Mutating a nanobody against a beta/gamma crystallin domain protein

The target is a beta/gamma crystallin 'Greek key' domain-containing protein from Clupeocephala, possibly just one domain of it.

Target sequence: MICLAEQLNVKHINLAHHPHNAQYTSNAGMKLSQNMDRMGKHTGSFRIRLYERPDFQGQTMECSDDCPSLFERFRQREVHSCNVLDGAWIFFEQPNFRGRQYLLERGEYRCFTDWNAMHPTVGSIRRIQDF

Starting nanobody, numbered sequentially along the chain: QVQLVESGGGSAQPGGSLRLSCAVSGSTSNVLAYGWFRQAPGKQRELVARILYNNERTNYADSVKGRFTISRDNGWNTVYLQSNSLKPEDSAVYYCNVLMFDPETNKIEYYWGQGTQVTVSS

Predicted structure:
Amino acid sequence: MICLAEQLNVKHINLAHHPHNAQYTSNAGMKLSQNMDRMGKHTGSFRIRLYERPDFQGQTMECSDDCPSLFERFRQREVHSCNVLDGAWIFFEQPNFRGRQYLLERGEYRCFTDWNAMHPTVGSIRRIQDF
Amino acid sequence: QVQLVESGGGSAQPGGSLRLSCAVSGSTSNVLAYGWFRQAPGKQRELVARILYNNERTNYADSVKGRFTISRDNGWNTVYLQSNSLKPEDSAVYYCNVLMFDPETNKIEYYWGQGTQVTVSS
């Protein structure tokens, strides 16, 4: 599937920039995993798989540590889909953990609009143990 | 700096309901998540519910799942915990919490309210 925002400029789509908050109702939350303590902090390993294209297509980039520059490490400035395999992660639009941020919990994100971003730009990513 | 003020605590009968409110003010430009924690006498503070700012996904402690609901108003000025089917085991001080990223220190910070007492009679 091609992400509507990526495939079309403003002329071709209603920005389905989510009313899609409705897809993530407060009652549909994730259960606490066995890798979390009573404070809700992650106690296990961290793994994320990032993809060049929507729906887990194209070049794959894997991380288990903080990445202060996706460009320096992977020669990529964009993430179009990802699979958060272990732990929670913060995406930042700019390198060095700057700019707008998005918290991603474990799960699949088939398009950047699934983490409520308007653009696929990701400059850095960081693990979060406090989730 | 963000400020959090809880309200809505009090006494309830078993099976009753309370809605807790957390008034949020101050700087909120880097919020990652809002949460409710609780602490009963002699116990450690524990997560009750959490809602992510960016996509509103939620997490609940197993002990409250299906009974409690975290939510917010449109402007994120207030975060709520609707606490239904209350049990004596739910008696605790309930704390509102915000998880924030501080870009100047590159650290993730917890901020806490002062707490509101919930007491469910046996």

None of these binders has been made or tested, and all structures and binding effects are predictions.

Variant 1. What does R57W do in the binder's CDR2? Result: It underperforms the starting design in silico. R57 forms a salt bridge with target E105 and lies against target Y109, whereas the variant has no reliably modelled binding mode. Tryptophan could suit a tyrosine neighbour, but it lacks the positive charge to pair with glutamate, which may explain the drop.

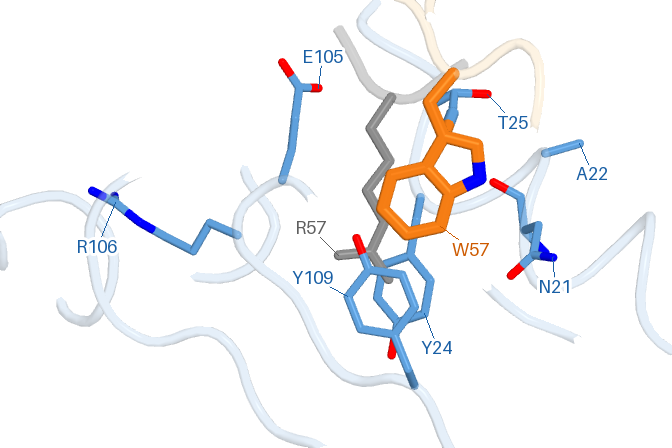
R57W near target E105, R106 and Y109, with the old side chain in gray, the new one in orange and target residues in blue. Here and below, any dashes link polar atoms that lie close in one sampled model; the text goes by what most predictions agree on, which may be fewer bonds.

Variant 2. How does an acidic residue fare there, with R57D? Result: The variant scores below the starting design, and its placement is uncertain. Aspartate cannot reproduce the salt bridge and may repel target E105. It is probably also too short to reach target Y109.

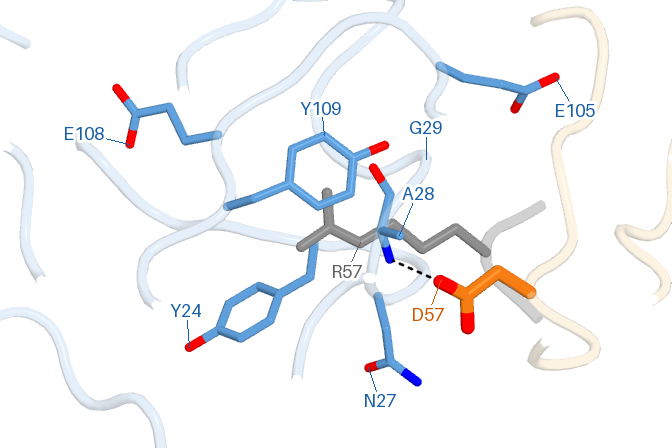
R57D with target Y24, E105, E108 and Y109.

Variant 3. What follows from L32M in CDR1? Result: This design is inferior by the score. Binder L32 rests on a hydrophobic patch formed by target I90 and L103, while methionine gives no dependable model of the complex. Both side chains are nonpolar, so the patch may prefer leucine's compact branch to a longer, more flexible chain.

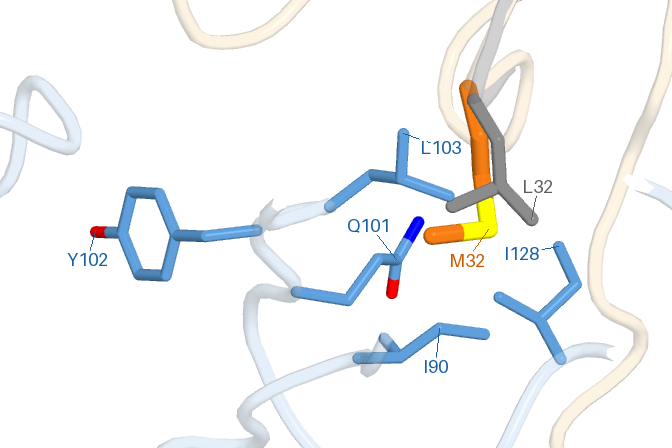
L32M, overlaid on the earlier design's pose, with target I90, L103 and I128.

Variant 4. How does L52F in CDR2 compare? Result: It underperforms in silico. Binder L52 sits against target L103 and E105, and with phenylalanine the docking becomes uncertain. A rigid ring may be too bulky for this space.

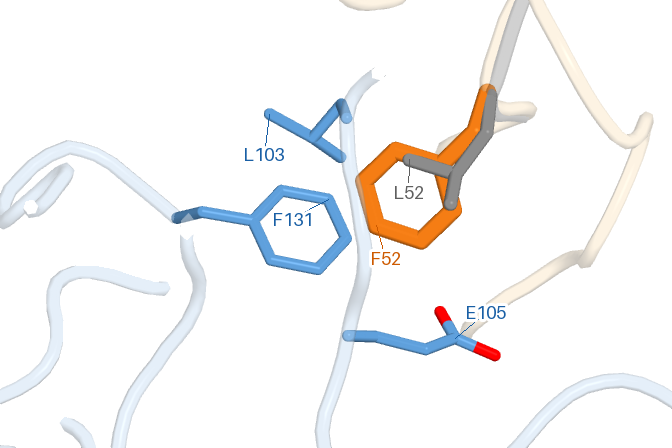
L52F, overlaid on the earlier design's pose, with target L103, E105 and F131.

Variant 5. What about R57Y? Result: Tyrosine scores below the original arginine, again without a trustworthy binding mode. Its hydroxyl can donate a hydrogen bond but cannot replace the charge pairing with target E105. All three replacements remove the positive charge, suggesting that the starting design benefits from arginine here.

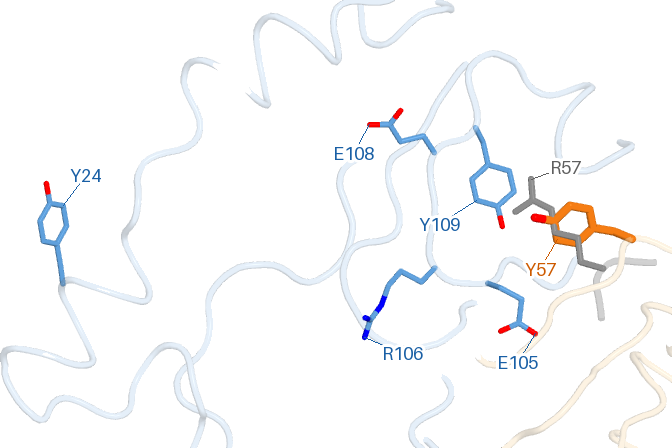
R57Y with target Y24, E105, R106, E108 and Y109.

Variant 6. What is the effect of F101L in CDR3? Result: The mutation leaves the design inferior by the score. Binder F101 touches target F92 and R126, but leucine keeps only F92, and the binder shifts. The smaller side chain probably covers less of this surface and offers no aromatic face to the arginine.

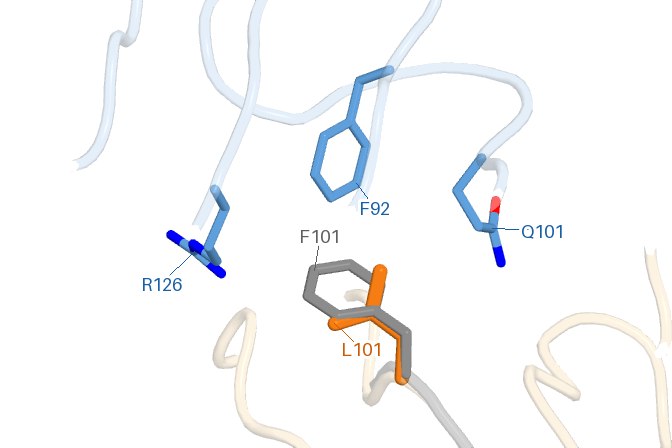
F101L with target F92, Q101 and R126, the old binder overlaid on the new pose.

Variant 7. How does the design respond to N54S in CDR2? Result: It underperforms in silico. Binder N54 lies against target Y102 and hydrogen-bonds to the backbone of target L103 and W115, while its own backbone bonds to target N116. The serine variant cannot be placed with confidence. A short hydroxyl side chain is unlikely to bridge the backbone groups that asparagine's amide reaches.

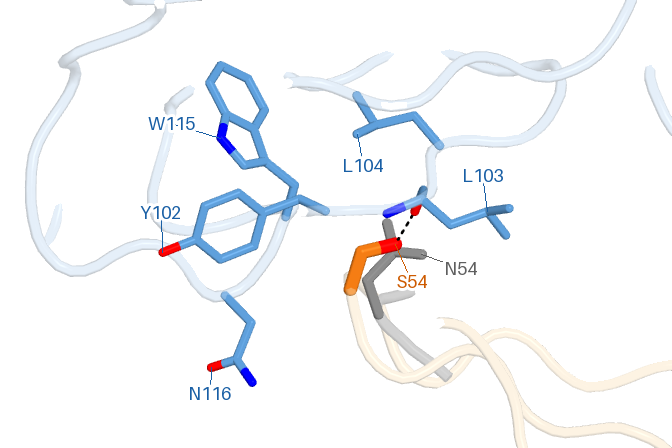
N54S with target Y102, L103, W115 and N116.

Variant 8. What does R50L do in CDR2? Result: The variant scores far below the starting design and has no well-defined position on the target. Binder R50 lies against target F131, and leucine may lack the reach or the charge that favors an aromatic partner. That contact alone does not clearly explain so large a drop.

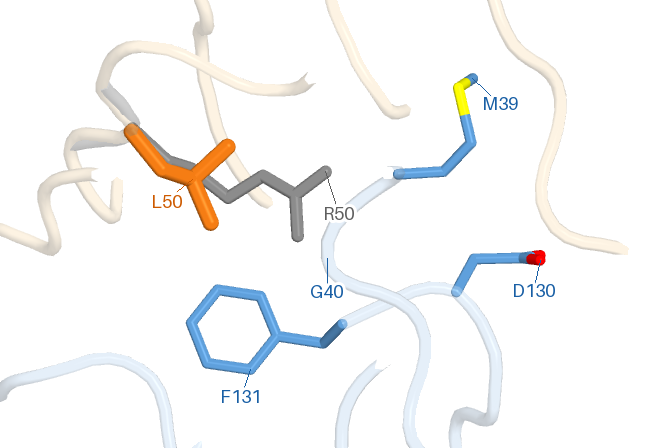
R50L, overlaid on the earlier design's pose, with target M39, G40, D130 and F131.

Variant 9. How does T58I in CDR2 fare? Result: By the score it is inferior, and the modelled complex is unreliable. Binder T58 has no consistent contact with the target, so the contacts do not explain this outcome.

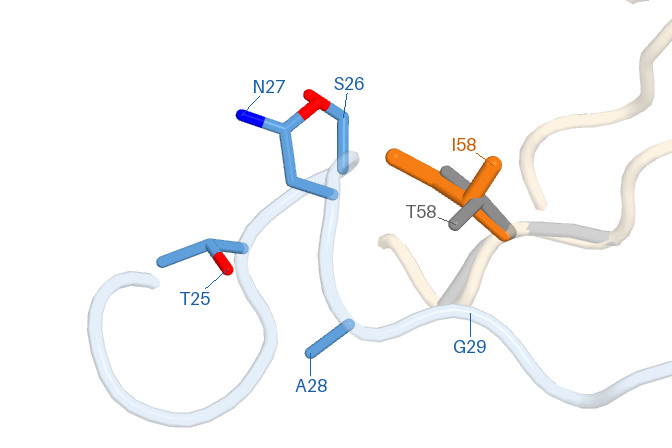
T58I, overlaid on the earlier design's pose, with target T25, S26, N27, A28 and G29.

Variant 10. What happens with I108L in CDR3? Result: Leucine underperforms isoleucine in silico. Binder I108 fits against target I128 and D130, whereas the variant's binding mode is uncertain. The two residues are isomers, so shape is the likely cause: leucine branches one carbon farther from the backbone.

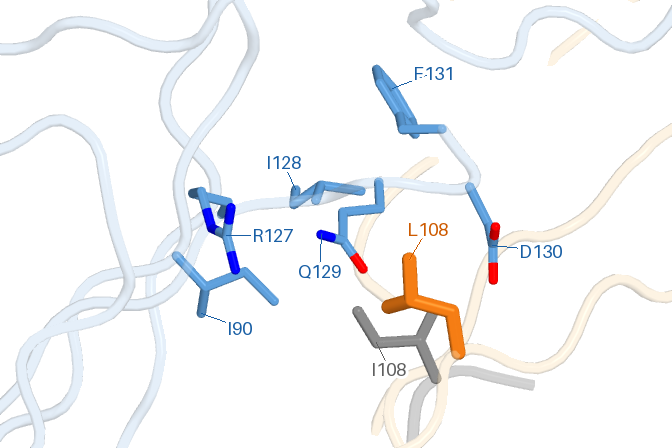
I108L with target I90, I128, D130 and F131.

Variant 11. And I108T at the same position? Result: It outperforms the starting design in silico and is carried forward as the best design so far. Threonine keeps the contact with target I128 and turns the one with target D130 into a hydrogen bond. The binder shifts, and the backbone of its P103 gains a hydrogen bond to target R98. Threonine branches near the backbone, like isoleucine, and its methyl and hydroxyl seem to suit these nonpolar and acidic neighbours.

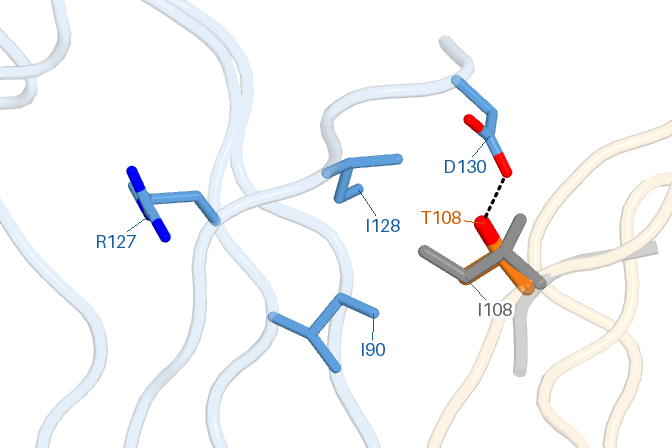
I108T with target I90, R127, I128 and D130.

Variant 12. With T108 in place, what does F101M do? Result: It scores below the best design so far. Binder F101 now touches target F92 and Q101, and methionine retains only Q101. As the binder moves, its A33 meets target F131 and its N55 hydrogen-bonds to the backbone of target D114, but the bond from binder P103 to target R98 disappears. The new contacts apparently do not make up for these losses.

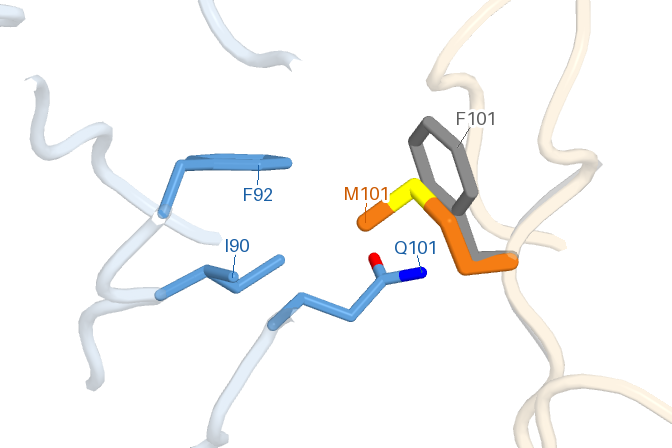
F101M with target I90, F92 and Q101, the old binder overlaid on the new pose.

Variant 13. How does F101L behave alongside T108? Result: It is far inferior by the score to the best design so far. Leucine keeps target Q101 but loses target F92. The binder also shifts, parting its L32 from target I90 and its P103 from target R98. Together with the earlier leucine and methionine variants, this suggests that the site prefers an aromatic ring.

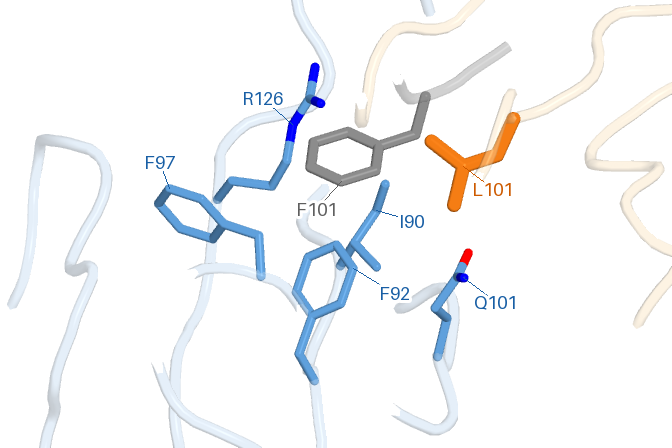
F101L with target I90, F92, F97, Q101 and R126.

Variant 14. What does F101W bring to the T108 design? Result: The variant outperforms it in silico and becomes the best design so far. Tryptophan keeps target F92 and Q101, extends to target I90, F97 and R126, and hydrogen-bonds to the backbone of F97. Binder W112 loses its contact with target M39. The larger ring system probably fills the site more completely, and its NH provides a donor that phenylalanine lacks.

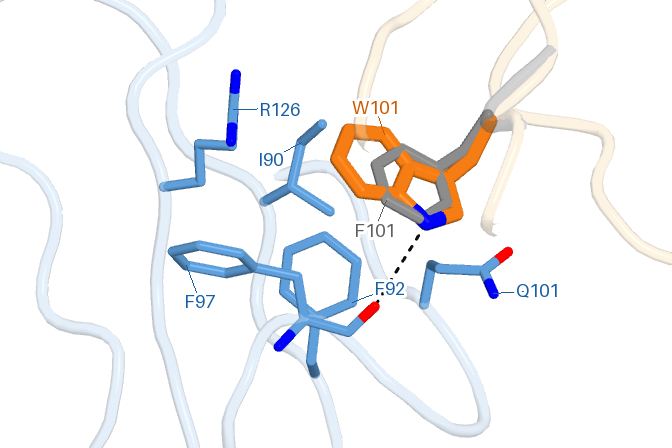
F101W with target I90, F92, F97, Q101 and R126, the old binder overlaid on the new pose.

Variant 15. What happens when L52I joins W101 and T108? Result: It scores above the best design so far and is kept. Isoleucine touches the same target residues that leucine does in this background: L103, E105 and F131. The binder shifts, bringing its R57 against target Y109 and breaking a salt bridge between its R50 and target E105. Isoleucine's shape may fit better, but the contacts do not settle the reason.

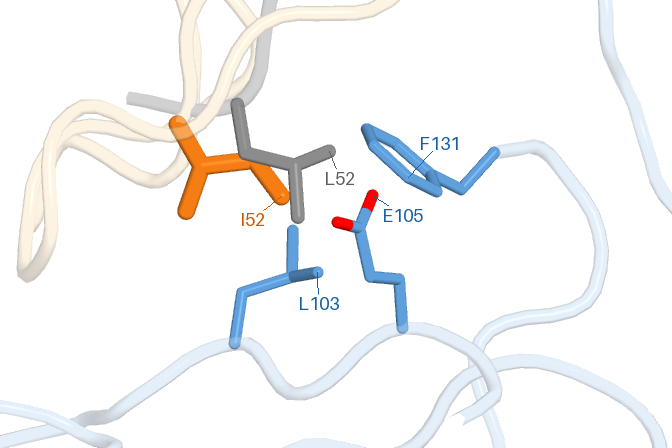
L52I with target L103, E105 and F131.

The best design overall combines L52I, F101W and I108T. It is far superior to the start by the score, and its interface is predicted with confidence.

Final sequence: QVQLVESGGGSAQPGGSLRLSCAVSGSTSNVLAYGWFRQAPGKQRELVARIIYNNERTNYADSVKGRFTISRDNGWNTVYLQSNSLKPEDSAVYYCNVLMWDPETNKTEYYWGQGTQVTVSS

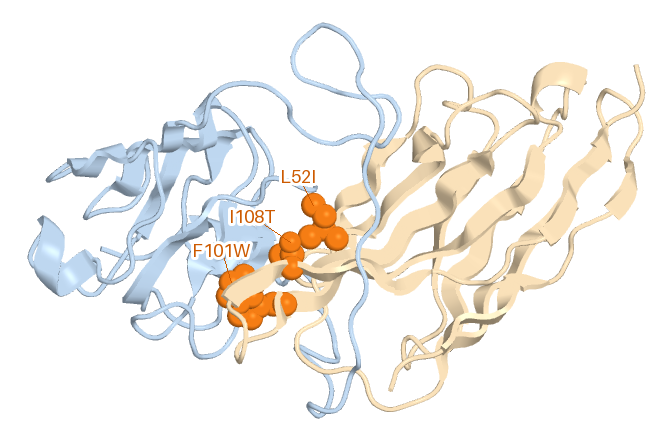
The whole final complex, with the target in pale blue, the binder in pale orange and the mutated side chains as orange spheres.

What does this target want from a binder? In CDR3, the predictions favor tryptophan at 101, against the surface around target I90, F92, F97 and R126. They favor threonine at 108, where it can touch target I128 and hydrogen-bond to target D130. Around target L103, they prefer compact, branched hydrophobic side chains: leucine at binder position 32 and isoleucine at 52.

They also favor keeping the binder's N54 for its bonds to the target backbone, R50 against target F131, and R57 beside target Y109, although R57 no longer pairs with target E105 in the final model. That model also has binder F37, E46 and L47 holding the target loop from R38 to G40, and binder Y110 bonding to the backbone of target D130, but these positions were not varied.

The predictions disfavor leucine or methionine at binder position 101, leucine at 50 or 108, methionine at 32, phenylalanine at 52, serine at 54, isoleucine at 58, and the aromatic and acidic residues tried at 57.